Binding a Helix-Turn-Helix Regulator with an Antibody Fv

A site built largely from loops poses a mixed chemical problem. Its exposed backbone and acidic side chains give up water when they are covered and need polar partners in return, while the nearby aromatic rings and prolines call for a close nonpolar fit. Here the site belongs to a helix-turn-helix transcriptional regulator from Mycobacteriales, and the binder is an antibody Fv. All structures and binding effects that follow are inferred by computation, and none is measured.

The target sequence is: MIVYLSRGEIAERLGLSLDTVKSYDKLGYLPEPDAQIGRNKGWLPATIDAWNADRPGRGARTDLRES

The starting Fv is: VH: EVQLQQSGAELVKPGASVKISCKASGYTFTVFGMNWVKQSRGKSLEWIGYILPKSDKTNYNQRFKGKATLTVDKSSSTAYIQLNSLTSEDSAVYYCARGVGVGAPKMDYWGQGTSVTVSS VL: DIVMTQTTSSLSASLGDRVTISCRASQDIDDKLNWYQQKPDGTVKLLLYYADNLNSGVPSRFSGSGSGTDYSLTISNLEPEDIATYYCQQFKSSPTTFGGGTKLEIK

The predicted pose of the binder on its target:
Amino acid sequence: MIVYLSRGEIAERLGLSLDTVKSYDKLGYLPEPDAQIGRNKGWLPATIDAWNADRPGRGARTDLRES
Amino acid sequence: EVQLQQSGAELVKPGASVKISCKASGYTFTVFGMNWVKQSRGKSLEWIGYILPKSDKTNYNQRFKGKATLTVDKSSSTAYIQLNSLTSEDSAVYYCARGVGVGAPKMDYWGQGTSVTVSS
Amino acid sequence: DIVMTQTTSSLSASLGDRVTISCRASQDIDDKLNWYQQKPDGTVKLLLYYADNLNSGVPSRFSGSGSGTDYSLTISNLEPEDIATYYCQQFKSSPTTFGGGTKLEIK
Repeated sequence: MIVYLSRGEIAERLGLSLDTVKSYDKLGYLPEPDAQIGRNKGWLPATIDAWNADRPGRGARTDLRES
Repeated sequence: EVQLQQSGAELVKPGASVKISCKASGYTFTVFGMNWVKQSRGKSLEWIGYILPKSDKTNYNQRFKGKATLTVDKSSSTAYIQLNSLTSEDSAVYYCARGVGVGAPKMDYWGQGTSVTVSS
Repeated sequence: DIVMTQTTSSLSASLGDRVTISCRASQDIDDKLNWYQQKPDGTVKLLLYYADNLNSGVPSRFSGSGSGTDYSLTISNLEPEDIATYYCQQFKSSPTTFGGGTKLEIK
């Protein structure tokens, strides 16, 4: 069974607020989804981990949060 | 270490085509978009467009539709821009730049640039 | 297209100075602005993103400020390696666009 993360599950995995992840999605900061069912996007955990590992300053400052 | 290595300078005649490569290393190629940016001598930077390597989806600046074609080869982690029907106005340095996510808002790593000179 | 204006095209300052480079958008861009440094050899680096966030490895003497249509990059305690041209970029709407650049020279 292949498990995909929702935006809420990305937030939980990375220690971010859901609003922050929604803002990233709207701004085009999230990687391309690995799956989509209707309007619901899904990302493989490996996709999110690779993306997050290459993001300098992640979790270091509050100004990465959505306003 | 993230690196974007571009192909070498091009000297071409008007009406010709040129294809510039951008070889990516040090990261998962399919997770980040690839942007292309033009800089004419003494002028600002112009965004040409981006390509998403996972899906091959492209987004072009309207000013470059018909002029530029963006492609990728996932097996070699290489992005390409092809410029057609070249005129002196196409003489510029062309950069590839890695985008964060599916859009083009943050270009965190840039290639060294490729000079294209169109002359008679 | 959103037009980004850097009214100062060239700026001369001394080592150790504090300088401010301005960037104005033709409409509200809601802090969706990045700053780039282009060295004389053509090398381009991202300095700041989303108006005031430092990119990894960028010295803390670089900072950003502003809102709405008016944004600034401040460089404190200028060093020789800061000789470069600085560009702002909006990403509020497609196509993303850059300012005309501000060339910083150290006298």

Binder residues carry H: for the heavy chain or L: for the light chain, and target residues have no prefix. Numbering runs sequentially along each chain, without an antibody numbering scheme.

In the starting model, CDR-H3 forms backbone hydrogen bonds with G28 and L30, CDR-H1 covers W51, and both reach D54. CDR-H2 meets E32 and D34, while light-chain aromatics touch L27 and Y29. Each mutant is built on the current lead, initially this starting Fv, and compared with it.

(1) H:V31F likely makes the Fv a looser binder than the current lead. The CDR-H1 valine rests against P31 and W51, whereas the mutant cannot be placed reliably on the target. Both side chains are hydrophobic, so the probable difficulty is fitting a phenyl ring into a space suited to valine.

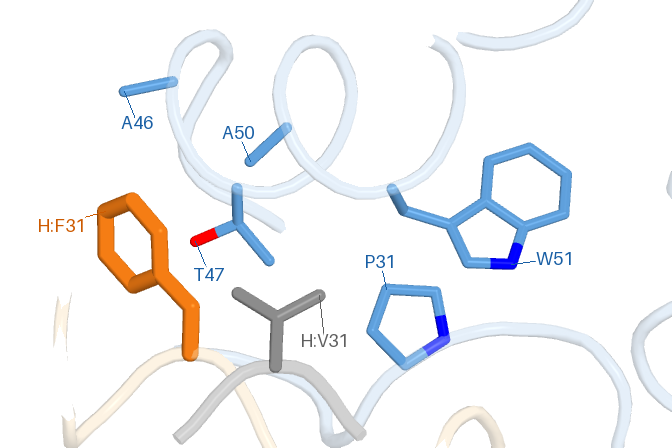
H:V31F is shown near P31, T47, A50 and W51, with the old side chain gray, the new one orange and target residues blue. In every panel, a dashed line is a polar contact in that particular model; the text follows the consensus of the predictions, so the two can differ.

(2) With H:G101Q, the complex is predicted to form less readily. This CDR-H3 glycine grazes W51 and the stretch from G28 to P31, and the glutamine mutant has no dependable modelled arrangement. A side chain here may crowd the target loop.

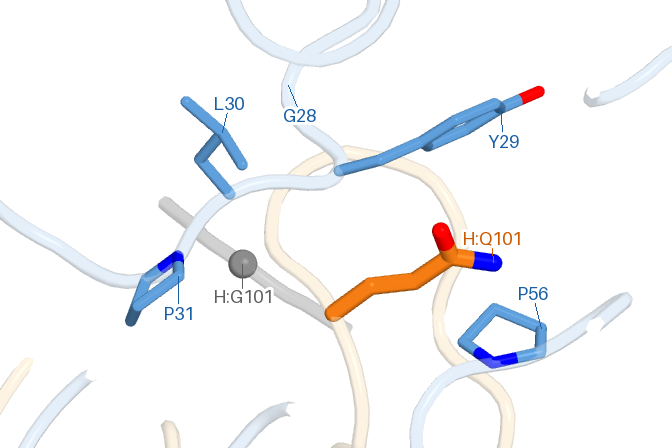
H:G101Q is shown beside G28, Y29, L30, P31 and P56.

(3) The Fv carrying H:Y27N+H:R98Y is predicted to bind far less well than the current lead. Before substitution, the CDR-H1 tyrosine lies against D54 and the CDR-H3 arginine forms a salt bridge with it. Afterward the binding geometry is uncertain. Losing the charge partner of D54 is a plausible cause, but the two substitutions cannot be judged separately.

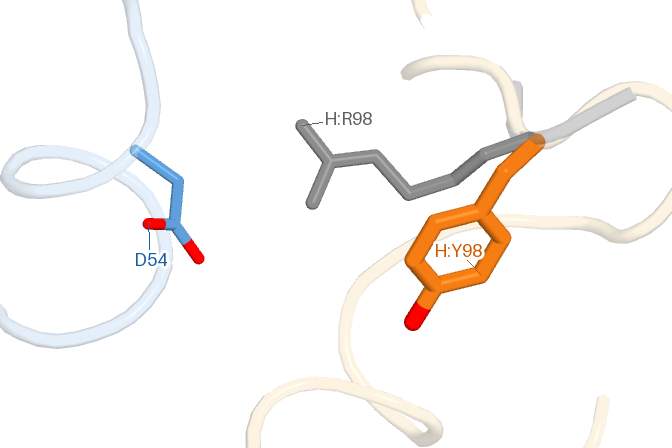
H:R98Y is shown near D54, with the mutant laid onto the earlier design's pose.

(4) For H:F32H, predicted binding improves. The CDR-H1 phenylalanine contacts W51 and D54. Histidine keeps only the W51 contact, and the neighboring H:V31 now reaches A50. A smaller, more polar ring may suit this boundary between a tryptophan and a carboxylate. The mutant becomes the current lead.

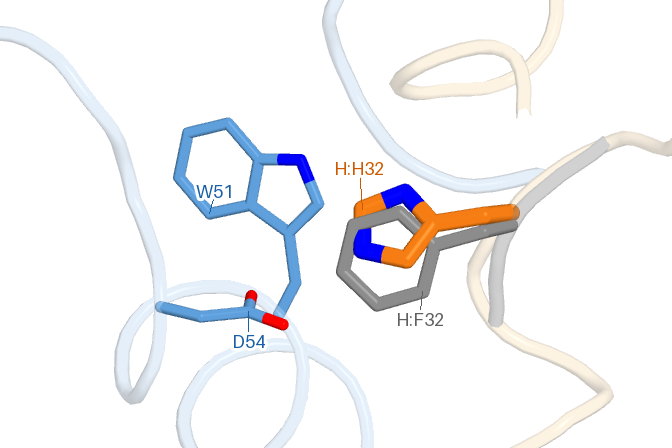
H:F32H is shown beside W51 and D54.

(5) Versus the current lead, H:L52R+H:V102G is expected to bind worse. In CDR-H2, arginine lies against E32 as leucine does, without forming a salt bridge. In CDR-H3, glycine preserves the backbone hydrogen bonds to G28 and L30 but gives up valine's packing with G28 and E32. L:Y50 also leaves L27. Reduced packing could explain the result, though neither substitution is isolated.

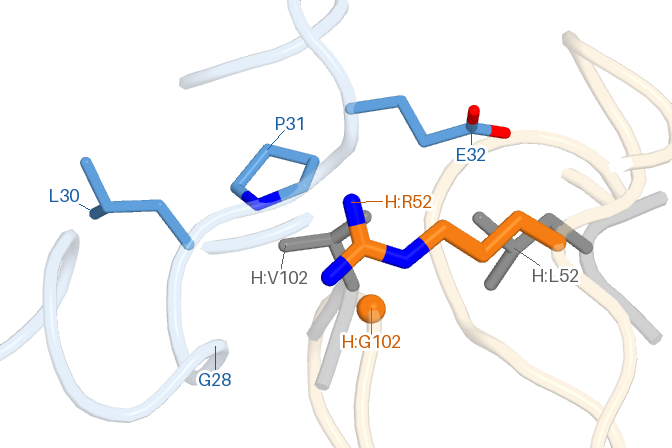
H:L52R and H:V102G are shown with G28, L30, P31 and E32.

(6) H:T28K likely loosens binding. Threonine and lysine both touch A50 from CDR-H1, and H:R98 gains packing against D54. An alanine offers nothing to lysine's charge, but the contacts do not clearly explain the decline.

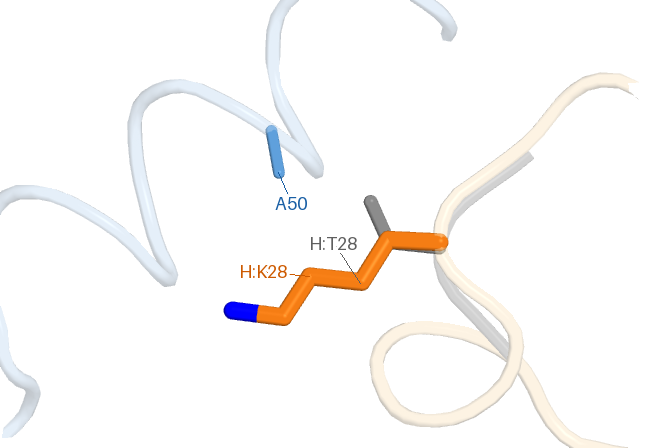
H:T28K is shown next to A50.

(7) With L:Y50D, the complex is predicted to form more readily. The CDR-L2 tyrosine leans on L27, whereas aspartate contacts Y29 and hydrogen-bonds to it. L:F91 takes up contact with L27, and H:K54 loses its hydrogen bond to the E32 backbone. A carboxylate is a good acceptor for a tyrosine hydroxyl, which probably favors the exchange. This mutant, retaining H:F32H, becomes the current lead.

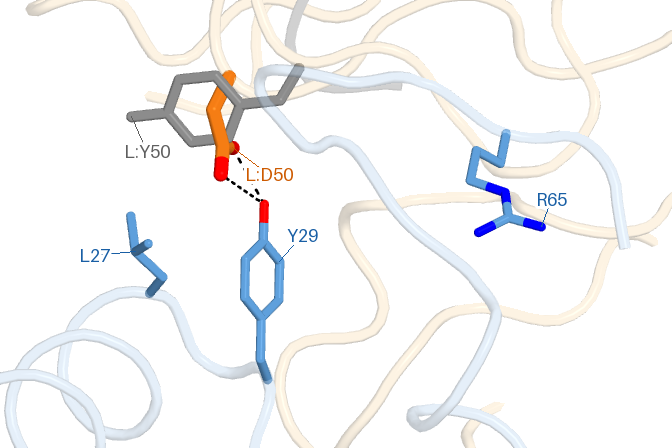
L:Y50D is shown with L27, Y29 and R65.

(8) The Fv carrying H:K106L underperforms the current lead in predicted binding. Leucine, like lysine, lies against Y29 from CDR-H3. Contacts form between H:K54 and E32 and between H:V102 and P31, and H:R98 hydrogen-bonds to the D54 backbone. However, H:P105 parts from Y29 and L:F91 from L27. In this background the losses appear to outweigh the gains.

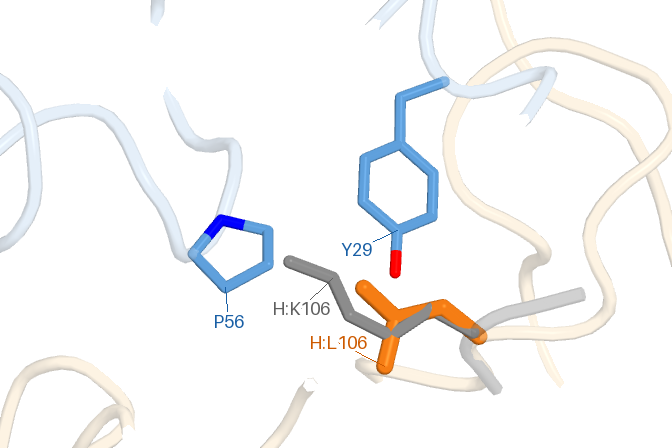
H:K106L is shown near Y29 and P56.

(9) For H:G101N, predicted binding deteriorates sharply. Glycine skims the target from G28 to P31, and with asparagine the model settles on no trustworthy complex. A shorter amide than glutamine offers no relief, suggesting that this position has little room for any side chain.

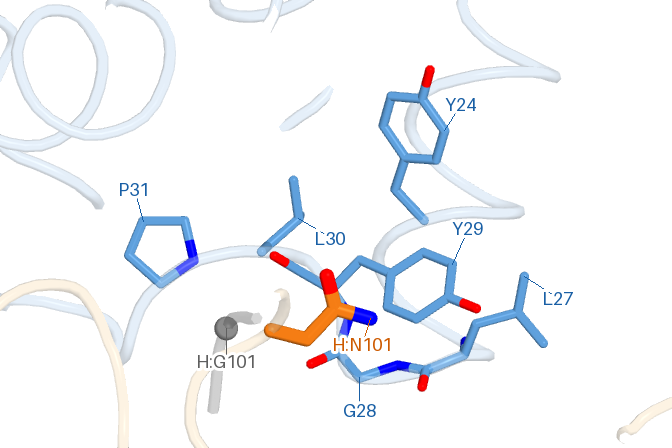
H:G101N is shown near L27, G28, Y29, L30 and P31, with the mutant laid onto the earlier design's pose.

(10) Versus the current lead, H:L52G is expected to bind far worse. Leucine lies along E32, which glycine hardly reaches. H:K54 gains a backbone hydrogen bond to E32, but the H:P105 contact with Y29 and the L:F91 contact with L27 disappear. The leucine probably covers the hydrocarbon part of the glutamate and helps seat the whole Fv.

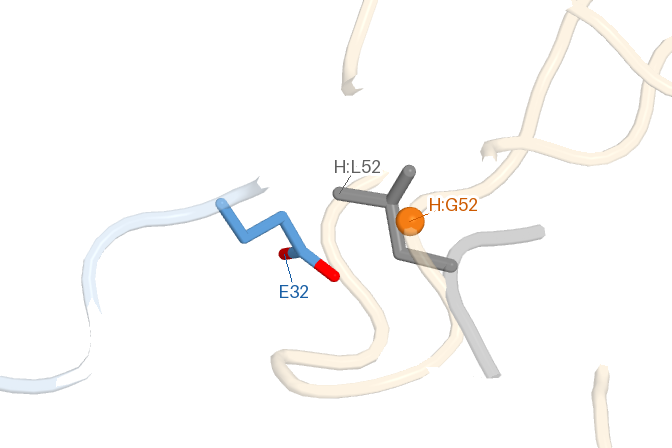
H:L52G is shown beside E32.

(11) H:V102S+H:K106L likely makes the Fv a tighter binder. Serine keeps the backbone hydrogen bonds to G28 and L30 and adds a side-chain hydrogen bond to the L30 backbone. It nestles against P31 and E32, where valine touches G28 and E32. Leucine holds Y29 and now reaches P56. Elsewhere H:V2 meets D54, H:V31 meets T47 and H:K54 packs with E32, while L:F91 leaves L27.

Because H:K106L alone is unfavorable in mutant 8, serine makes the difference in the leucine background, plausibly by satisfying exposed backbone. Whether serine would help without leucine is untested. Both substitutions are carried into the current lead.

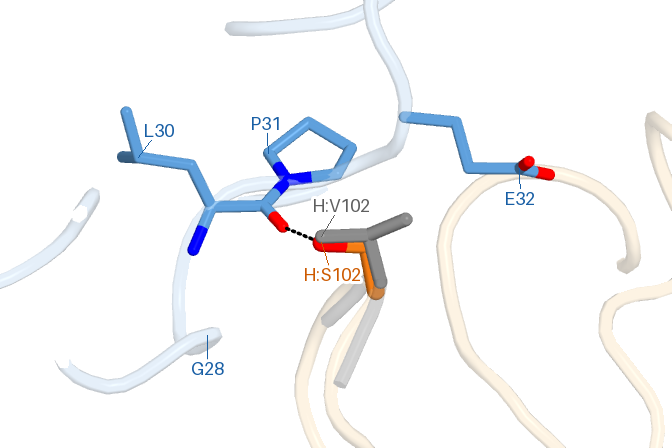
H:V102S is shown with G28, L30, P31 and E32.

(12) With H:Y27I, the complex is predicted to form much less readily. In the current lead the tyrosine only brushes D54, as does isoleucine in the mutant. H:V2 loses D54, while H:H32 hydrogen-bonds to it and H:A104 meets Y29. So large an effect from so marginal a contact suggests that the tyrosine supports the shape of CDR-H1.

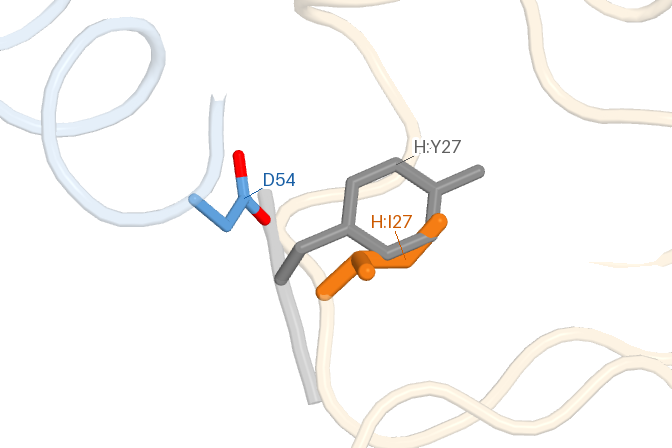
H:Y27I is shown near D54.

(13) The Fv carrying H:K57Y falls far below the current lead in predicted binding. Neither side chain at this CDR-H2 position makes a lasting contact with the target. H:H32 again gains a hydrogen bond to D54, and H:A104 touches Y29. These contacts leave the decline unexplained.

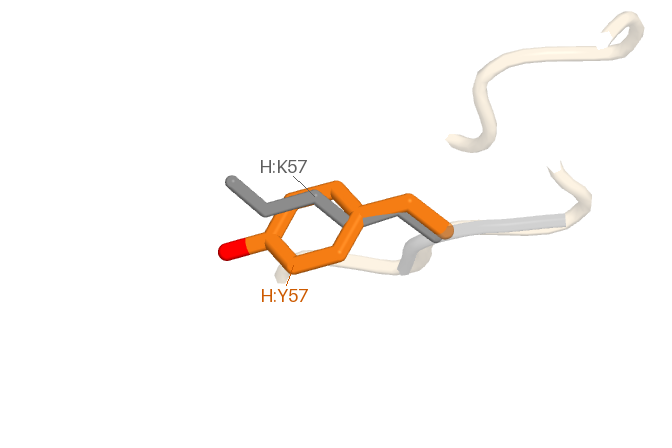
H:K57Y is shown with no target residue close enough to be drawn.

(14) For H:Y27R, predicted binding deteriorates greatly. Arginine might seem a natural partner for D54, but it loses even the tyrosine's faint contact. H:T28 and H:H32 hydrogen-bond to D54 instead. Every mutant that replaces this tyrosine fares much worse, consistent with a structural role for the ring.

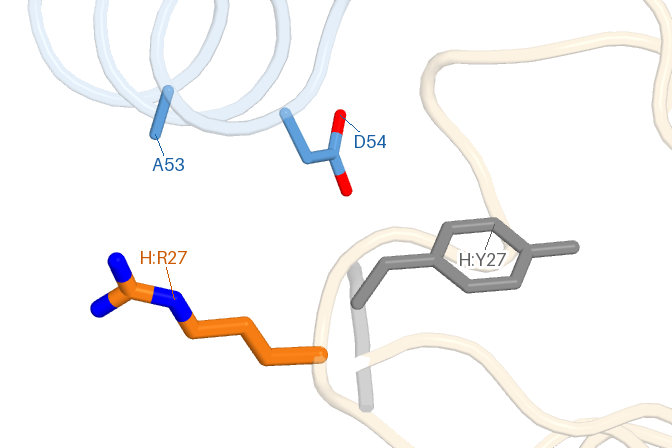
H:Y27R is shown near A53 and D54.

(15) Versus the current lead, H:G101P is expected to bind far worse. Glycine sits lightly against W51 and the G28 to P31 stretch, whereas the proline mutant yields no reliable complex. Proline adds bulk and restricts the backbone. Together with glutamine and asparagine, it suggests that CDR-H3 needs glycine's small size, its conformational freedom, or both.

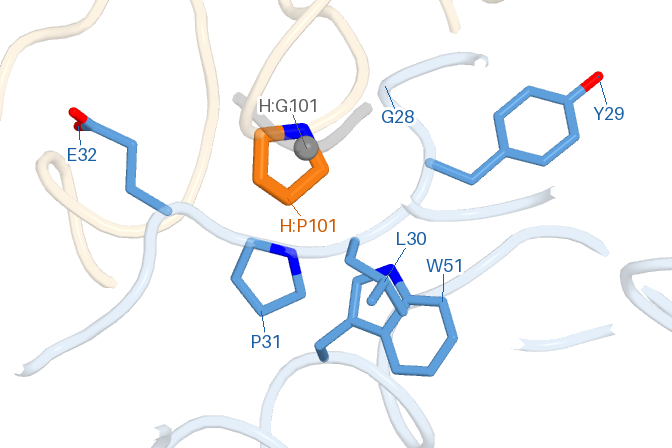
H:G101P is shown with G28, Y29, L30, P31, E32 and W51.

The best design overall is mutant 11, which carries H:F32H+H:V102S+H:K106L+L:Y50D. Its interface is modelled with confidence, and its predicted binding is far better than that of the starting Fv.

Its sequence is: VH: EVQLQQSGAELVKPGASVKISCKASGYTFTVHGMNWVKQSRGKSLEWIGYILPKSDKTNYNQRFKGKATLTVDKSSSTAYIQLNSLTSEDSAVYYCARGVGSGAPLMDYWGQGTSVTVSS VL: DIVMTQTTSSLSASLGDRVTISCRASQDIDDKLNWYQQKPDGTVKLLLYDADNLNSGVPSRFSGSGSGTDYSLTISNLEPEDIATYYCQQFKSSPTTFGGGTKLEIK

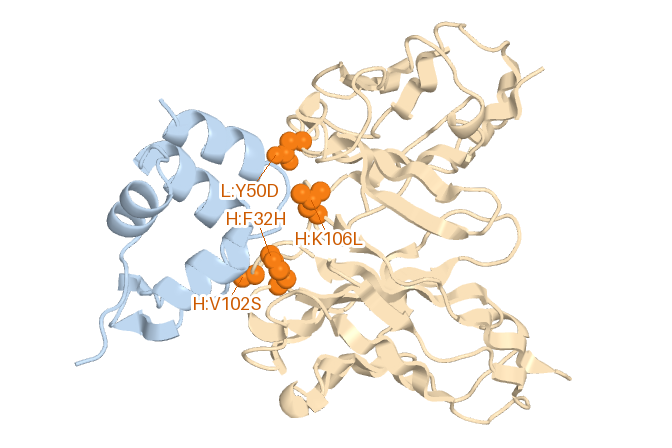
The final complex is shown with the target pale blue, the binder pale orange and the side chains that differ from the start as orange spheres.

For this target, the predictions favor a CDR-H3 that fits closely against the G28 to E32 loop, with glycine at H:101 and backbone hydrogen bonds from H:102 and H:103. A small hydroxyl side chain at H:102 is favored together with leucine at H:106, which spans Y29 and P56. Y29 also suits a short hydrogen-bond acceptor at L:50, and W51 suits compact partners, valine at H:31 and histidine at H:32. The favored design meets the acids with salt bridges, H:R98 to D54 and H:K54 to D34, while H:L52 covers E32 and H:S55 hydrogen-bonds to it.

The predictions disfavor added bulk at H:31 or H:101, removing the side chain at H:52, and lysine at H:28. They also favor keeping H:Y27 and H:K57, although these make little or no direct contact. An added positive charge or a new hydrogen bond near the acids is not in itself enough to improve predicted binding.